User: How can a binder cover a surface where oily side chains sit among hydroxyls, amides and charges, without paying too much to strip water from the polar groups? The target is a PqqD family protein from unclassified Candidatus Bathyarchaeota, and the design is an 84-residue minibinder.

Target: MVLDRLRRKKPKVPPISRSEFLSIRPVRNPNVKWERRESGDILLRIPLAPPKGISKFVLKMFSVNSREKKIIIPDKIGALVWELCDGKRTLKEISETLQKRYKMMSVEAELSLSTYLNNLSKKGLLGFILPEGASERLKKALEEGKT

Starting binder: QFPKISNLIAFLEDIAKDLGGKINAAQYIILIYQVVLAAEQLREQGKGKQVKKILEKFAKKYDSSDDKSQKAVAKALKAILKSQ

Modelled complex:
Amino acid sequence: MVLDRLRRKKPKVPPISRSEFLSIRPVRNPNVKWERRESGDILLRIPLAPPKGISKFVLKMFSVNSREKKIIIPDKIGALVWELCDGKRTLKEISETLQKRYKMMSVEAELSLSTYLNNLSKKGLLGFILPEGASERLKKALEEGKT
Amino acid sequence: QFPKISNLIAFLEDIAKDLGGKINAAQYIILIYQVVLAAEQLREQGKGKQVKKILEKFAKKYDSSDDKSQKAVAKALKAILKSQ
């Protein structure tokens, strides 16, 4: 019956399509300073917040206003990906660059890229710009899990 | 040969670590897509039975969680299982 078909939603399509993943634009955190060194690696400098409860006056007296955490991206592939995370390039474009330059299969590039970018995101080093439809669909799915 | 079953398990375990805090939409996309892609590739390698067992294990684990974000992941894993 038509009503049964309308009421029975197929448990579907994974909540994330490859197209939605590939349309994400990673963007470096603008508060993170970085440079490519002559060795070919990338040095990241992450500003540290002052300890809670300590006034700016006290911090200035002890010259602690510019504390930084340093992270090194030591490998050529990671350094290239970091540079490409400009908020303008999609994961599709970055993945294709990896495939072409390092002769990776698409699966390898996509899995390696997703792992690497997730790790950087957890450290606050970059964020993601989602394609328009994907953000709304995901907010809806996460709210359903909450209820 | 790539990906391996151990890679799928590692992706699923990363979800558990990340869902101990707040997860944003982009992290959710990336984590779930890793699972989808790894599962598809392992099925093509003839390892579909192992993939099914692993996804069922983690879906049950996340479905029993008090964390609503983990429950949402459980629903996604169940959807992946049914799309096979």
């Amino acid at each position: 019956m038509v009503l049964d078909r309308l009421r029975r939603k197929k448990p579907k399509v994974p909540p994330i399509s490859r197209s939605e993943f590939l349309s994400i634009r990673p963007v470096r955190n603008p508060n993170v300073k970085w440079e490519r060194r002559e060795s070919g690696d990338i040095l990241l400098r992450i500003p540290l917040a002052p300890p809670k409860g300590i006034s700016k006056f006290v911090l200035k007296m002890f010259s602690v206003n510019s504390r930084e955490k340093k992270i090194i991206i030591p490998d050529k592939i990671g350094a290239l990906v970091w540079e490409l995370c400009d908020g303008k390039r999609t994961l599709k474009e970055i993945s294709e660059t990896l495939q072409k330059r390092y002769k990776m299969m698409s699966v390898e590039a996509e899995l390696s890229l997703s792992t690497y970018l997730n790790n950087l995101s957890k450290k606050g080093l970059l964020g993601f710009i989602l394609p328009e439809g994907a953000s709304e669909r995901l907010k809806k799915a996460l709210e359903e899990g909450k209820t | 040969q790539f990906p391996k079953i151990s890679n799928l398990i590692a992706f699923l375990e990363d979800i558990a670590k990340d869902l101990g805090g707040k997860i944003n939409a982009a992290q959710y996309i990336i984590l779930i897509y890793q699972v989808v892609l790894a599962a598809e590739q392992l099925r093509e390698q003839g390892k579909g039975k192992q993939v099914k067992k692993i996804l069922e294990k983690f879906a049950k684990k996340y479905d029993s969680s008090d964390d609503k974000s983990q429950k949402a992941v459980a629903k996604a894993l169940k959807a992946i299982l049914k799309s096979q």

Reply: It has to match nonpolar surfaces while leaving polar groups either paired or wet. At the start, the binder's second helix makes most of the contact, lying against target residues that include I16, F21, L111, S114 and F128. All structures and binding effects discussed here are computed predictions, and none is measured.

User: What does Q to M at position 34 do in the first round?

Reply: The variant is predicted to bind more tightly and becomes the reference, the best design so far, on which further mutations are made. In helix 2, binder Q34 touches target L111 and hydrogen-bonds to target S114 and T115, whereas M34 simply rests against the latter pair. Meanwhile binder F2, in the N-terminal loop, leaves target E108 and L111 for I77 and V81, adding a backbone hydrogen bond to target D75. That rearrangement may matter more than the methionine itself.

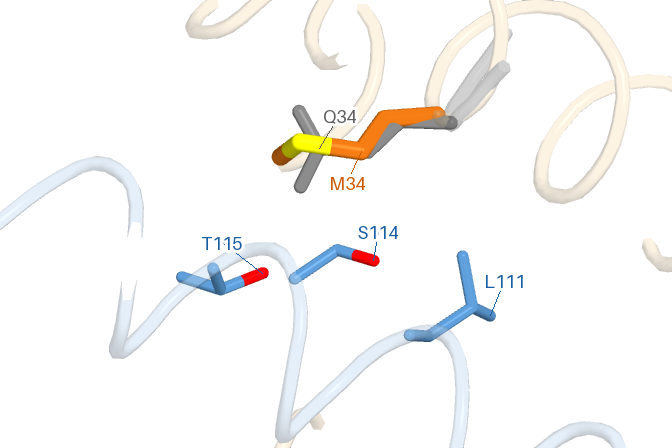
Q to M at position 34, with the old side chain gray, the new one orange, and target L111, S114 and T115 blue. Only one of the repeated predictions is pictured each time, with dashes for its possible hydrogen bonds; the text counts only contacts that most of the models share.

User: What about A to N at position 25, I to P at 29, V to F at 36 and K to E at 68?

Reply: This combination is predicted to bind more weakly, so the reference stays. Binder P29 loses target I16 and binder N25 only grazes target L138, although binder F36 reaches target P14. Proline may distort helix 2, but its effect is not isolated.

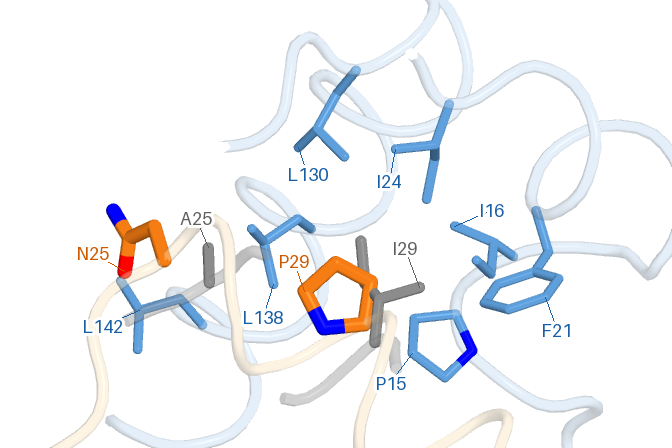
I to P at position 29 and A to N at 25, near target I16, L130 and L138.

User: And F to Y at position 11?

Reply: Predicted binding is essentially unchanged, and F stays. Either ring, projecting from helix 1, lies against target L111 and T115. Tyrosine adds a hydrogen bond to T115, which perhaps only repays the cost of taking its hydroxyl out of water.

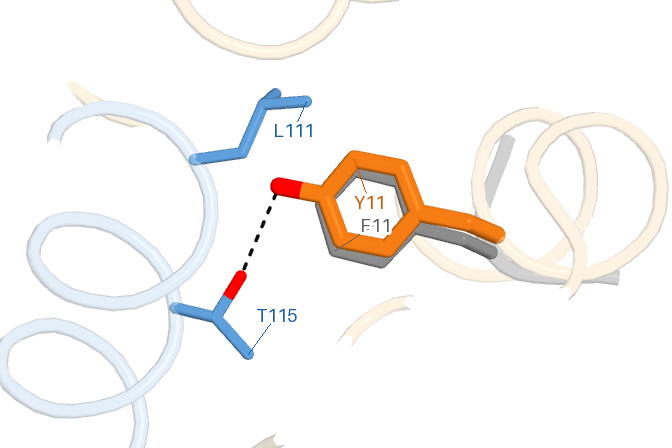
F to Y at position 11, beside target L111 and T115.

User: How about A to G at position 25, Q to D at 27, Y to F at 28 and A to R at 72?

Reply: The design is predicted to bind about as tightly, and nothing is carried forward. Binder D27 preserves a hydrogen bond to target S121, while binder positions 25 and 28 let go of the target's L138 and L142 patch. The contacts do not explain why this costs so little.

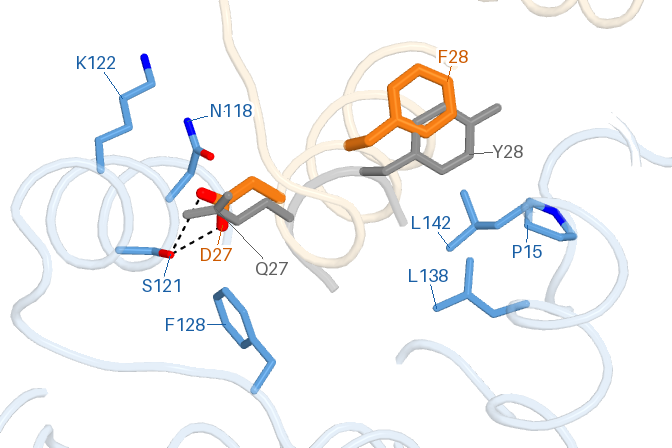
Q to D at position 27 and Y to F at 28, with target S121, L138 and L142.

User: What follows from L to V at position 31, A to E at 38, Q to N at 41 and K to H at 68?

Reply: It is predicted to bind far more weakly and is set aside. The binder shifts, and its F2 loses target D75, I77 and V81. The mutated helix 2 positions make only glancing contact before and after, so the cause is unclear, though a new charge near target L111 could contribute.

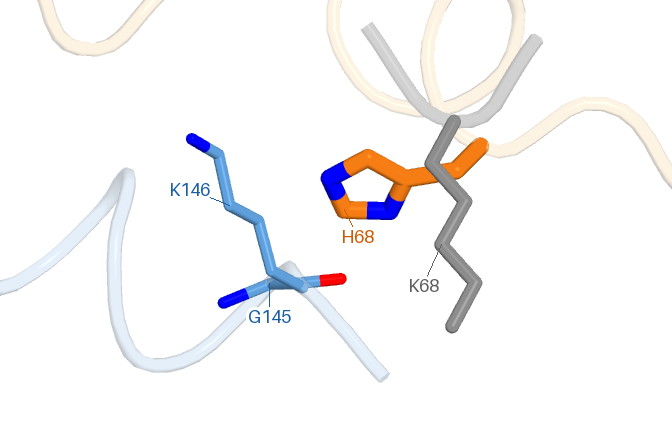
K to H at position 68, near target G145 and K146.

User: Suppose the mutations are F to N at position 2, F to E at 11, Y to F at 28 and Q to H at 84?

Reply: Much weaker binding is predicted, in a different pose, so the reference stands. There, binder F2 nestles among target I77, V81, L98, M104, L113 and Y116, and binder F11 covers target L111 and T115. None of the new residues holds a steady contact. Polar replacements probably suit these oily surfaces poorly, though the individual effects cannot be separated.

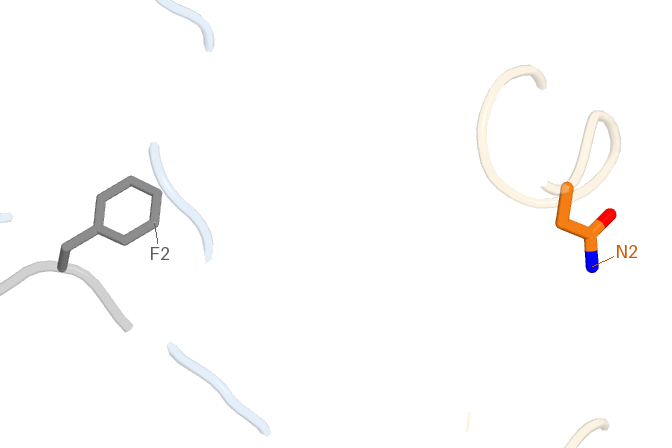
F to N at position 2, with the old binder laid onto the new pose.

User: What does Q to K at position 41 do alone?

Reply: It makes no appreciable difference to predicted binding and is not kept. Binder Q41, on helix 2, only brushes target V107, and lysine finds no lasting partner, so little seems to be at stake.

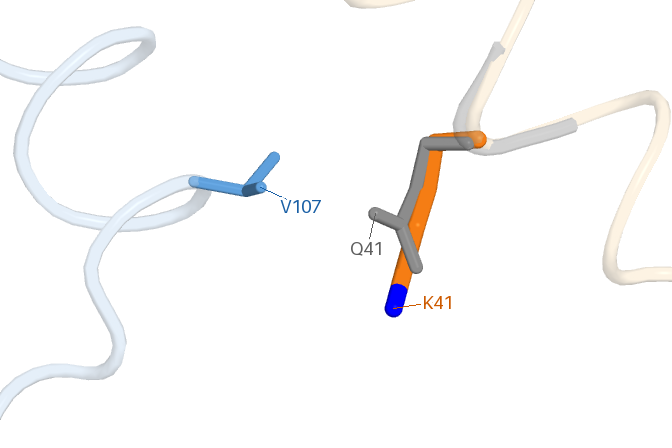
Q to K at position 41, near target V107.

User: And Y to H at position 28, I to S at 29, M to Y at 34 and Q to V at 41?

Reply: This variant is predicted to bind far more weakly and is dropped. It cannot be placed reliably, so its contacts are unknown. In the reference, binder Y28 and I29 together cover target I16, L130, L138 and L142. More polar residues there may weaken the packing, and a tyrosine at binder position 34 may crowd target S114 and T115.

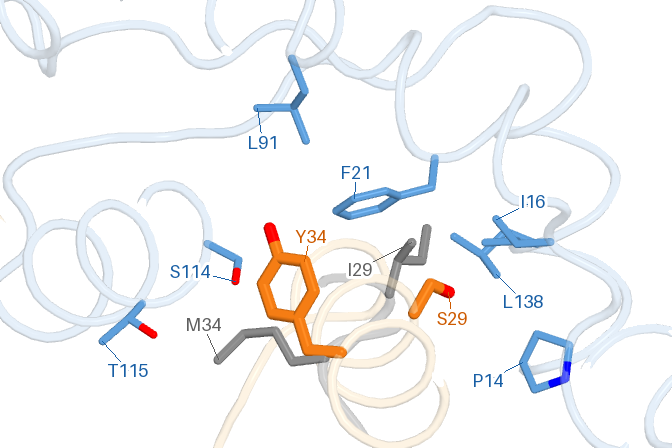
I to S at position 29 and M to Y at 34, with target I16, S114, T115 and L138.

User: What about F to M at position 2, A to Y at 26 and M to Q at 34?

Reply: The prediction is for far weaker binding, with no dependable pose, and the reference is retained. Methionine may fill the pocket around binder F2 less well than a ring. Tyrosine may also be too large where binder A26 meets target F128 and L130.

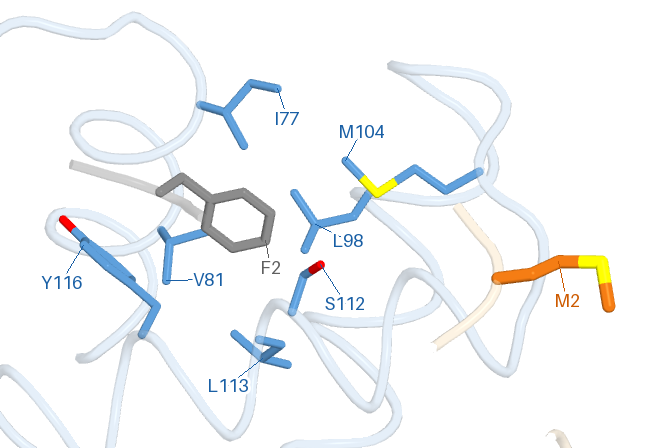
F to M at position 2, laid onto the earlier pose among target I77, V81, L98 and Y116.

User: How does the binder fare with Q to M at position 1, Y to K at 33 and L to A at 37?

Reply: It is predicted to bind much more weakly, and the mutations are discarded. No trustworthy pose emerges. In the reference, binder Y33 lies against target P14, R18 and F21, and binder L37 against target L111. Lysine would remove a broad ring and bring positive charge near target R18, a plausible but unproven cause.

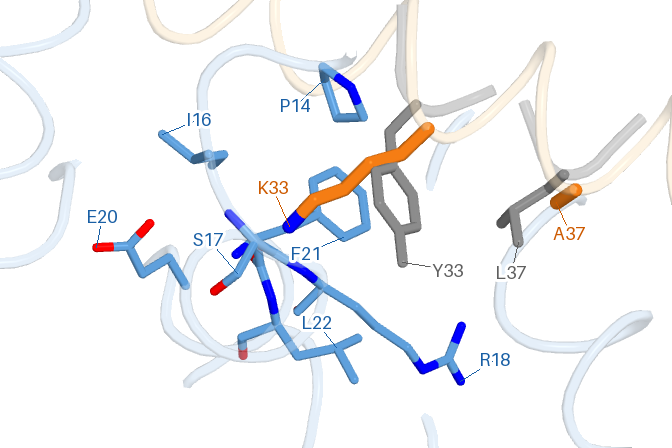
Y to K at position 33 and L to A at 37, laid onto the earlier pose near target P14, R18 and F21.

User: And with P to L at position 3, A to D at 25, A to E at 26 and M to G at 34?

Reply: Predicted binding is far weaker, so none is kept. Binder P3 fits against target S112, T115 and Y116, with a backbone hydrogen bond to S112, and leucine loses all of this. The pose shifts, binder F2 loses part of its pocket, and binder E26 leaves target F128 and L130. Acids facing nonpolar surface and a helix-loosening glycine could both add to the damage.

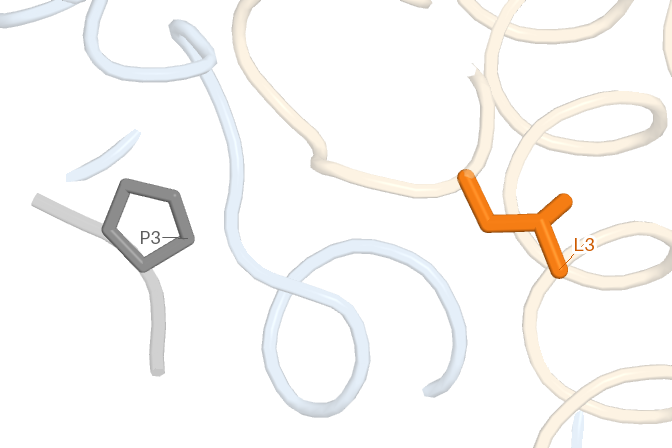
P to L at position 3, with the old binder laid onto the new pose.

User: What comes of M to Q at position 34, A to T at 39 and K to P at 68?

Reply: This design is predicted to bind more tightly and becomes the reference. Binder Q34 again touches target L111 and hydrogen-bonds to target S114 and T115, now with binder F2 still in its pocket. Binder Y33 gains a hydrogen bond to target E110. Binder T39 has no steady contact, and binder P68, in helix 4, meets target K146 as lysine does. Since the first round favors methionine, glutamine alone cannot be credited.

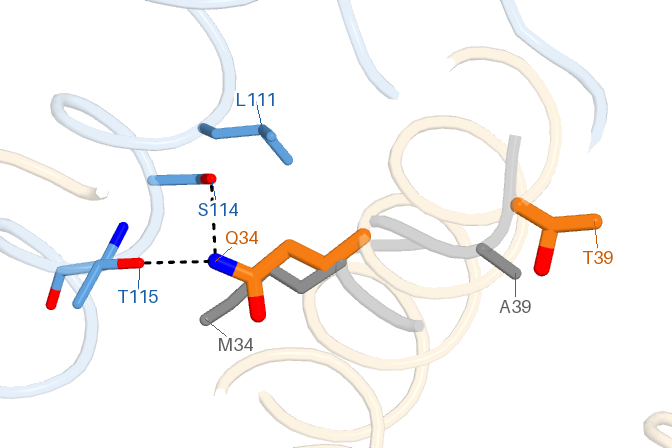
M to Q at position 34 and A to T at 39, with target L111, S114 and T115.

User: What about F to H at position 2, Q to T at 27, L to Y at 31 and A to I at 76?

Reply: The result is predicted to bind far more weakly, leaving the reference in place. Binder T27 and Y31 hydrogen-bond to target N118 and K122 respectively, but the pose shifts, binder H2 has no stable contact, and binder P3 loses target S112. Histidine may be too polar for the pocket despite its ring.

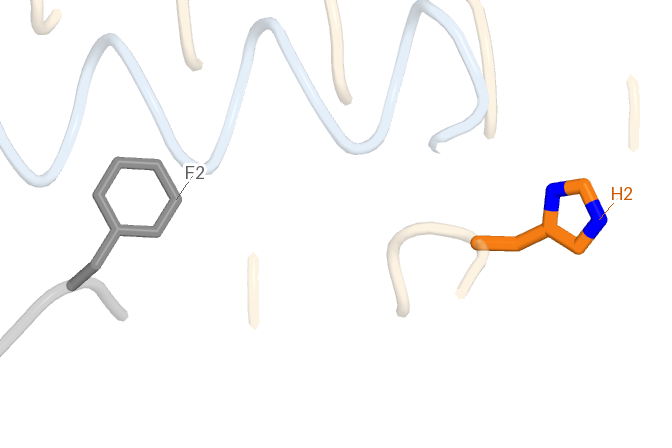
F to H at position 2, with the old binder laid onto the new pose.

User: And I to K at position 9, I to L at 29, I to M at 32 and Q to A at 34?

Reply: Tighter binding is predicted, and all four mutations enter the reference. Binder L29 keeps target I16 and I24 while exchanging L130 for E20 and L138. Binder M32 stays on target I16, and binder K9 makes no steady contact. Binder A34 gives up glutamine's hydrogen bonds, while binder I30, L31 and Y33 gain packing. A better overall fit of helix 2 may outweigh those lost bonds.

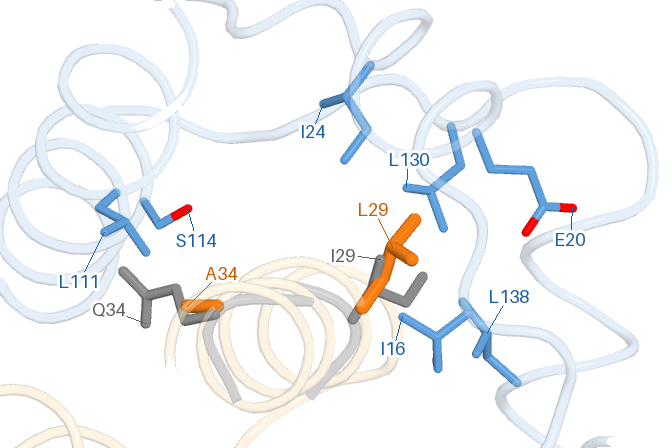
I to L at position 29 and Q to A at 34, with target I16, I24, L111, S114 and L138.

User: How about P to K at position 3, I to A at 23, A to K at 34 and S to E at 83?

Reply: That variant is predicted to bind far more weakly and is not adopted. Binder K34 hydrogen-bonds to target T115, but binder K3 loses proline's contacts and binder F2 loses target D75 and I77. Proline's rigidity may help seat the neighboring ring, although no round changes it alone.

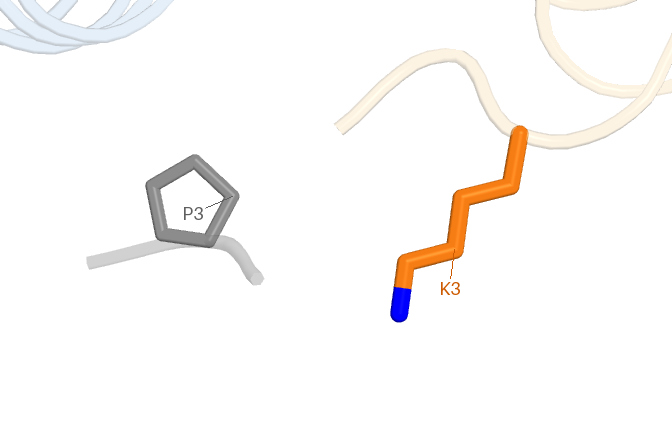
P to K at position 3, with the old binder laid onto the new pose.

User: What happens with I to M at position 23, Q to V at 41 and K to I at 71?

Reply: Predicted binding stays level, so the reference holds. Binder position 23 has no steady contact either way, while binder V41 and I71 only skim target V107 and G145. These appear to be tolerant positions at the rim.

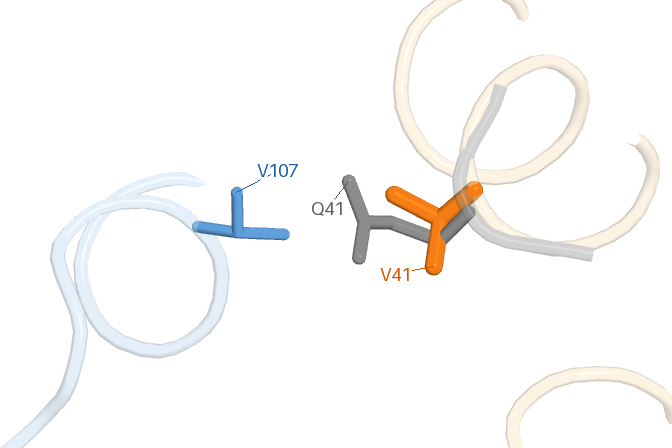
Q to V at position 41, near target V107.

User: And L to A at position 37 alone?

Reply: It is predicted to bind about equally well, and leucine stays. Alanine loses target V107 and hardly reaches target L111, while binder Y33 gains a hydrogen bond to target R18. This points toward the other mutations in the earlier round that includes this alanine, though the reference differs.

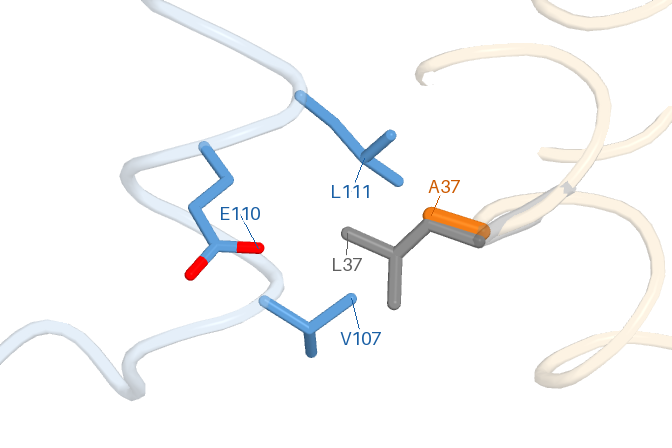
L to A at position 37, with target V107, E110 and L111.

User: What does K to V at position 71 do?

Reply: Little change in binding is predicted, and lysine is retained. Both side chains meet target G145 from helix 4, suggesting that this contact needs neither length nor charge.

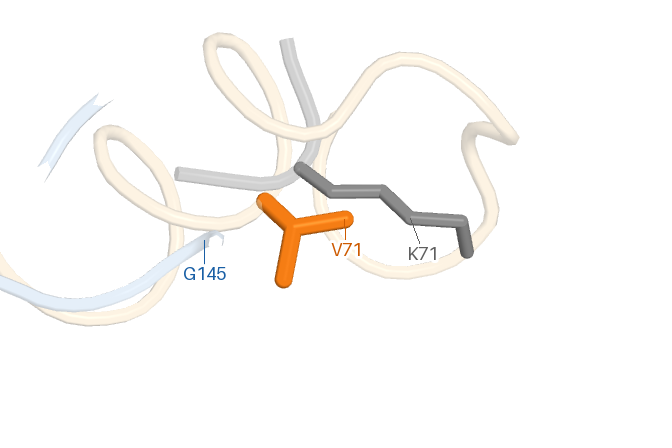
K to V at position 71, beside target G145.

User: Which design is best overall?

Reply: It is the reference from round fourteen, which is predicted to bind far more tightly than the start. It differs by binder K9, L29, M32, A34, T39 and P68.

Final binder: QFPKISNLKAFLEDIAKDLGGKINAAQYLILMYAVVLATEQLREQGKGKQVKKILEKFAKKYDSSDDPSQKAVAKALKAILKSQ

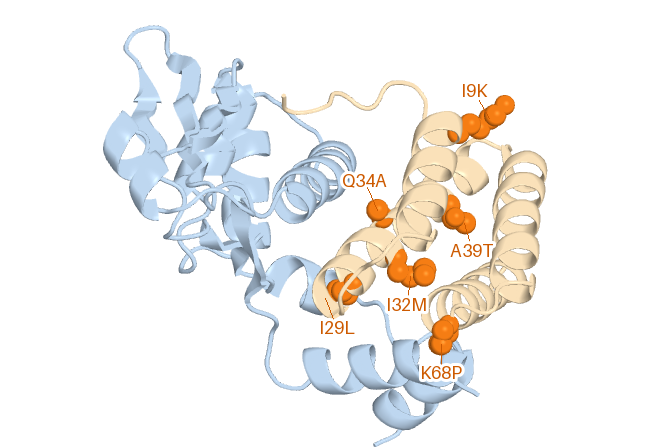
The final complex, with the target pale blue, the binder pale orange, and side chains that differ from the start as orange spheres.

User: So what does this target want from a binder?

Reply: The predictions favor a loop anchor paired with a nonpolar helix face. Binder F2 fills the pocket around target I77, V81 and L98, and the backbones of binder F2 and P3 hydrogen-bond to target D75 and S112. Every variant replacing either residue is predicted to bind far more weakly, though each carries other mutations too.

On helix 2, the favored binder has a small A26 against target F128, nonpolar L29, I30 and M32 across target I16, F21 and I24, and an aromatic Y33 whose hydroxyl reaches target E110. Binder position 34 accepts M, Q or A depending on context, position 11 accepts F or Y, and positions 37, 41 and 71 tolerate change.

The combinations to avoid, by these predictions, put polar residues in the anchor pocket, bulk or charge at binder position 26, proline or serine at 29, or lysine at 33. Extra hydrogen bonds elsewhere do not appear to make up for a dislodged anchor.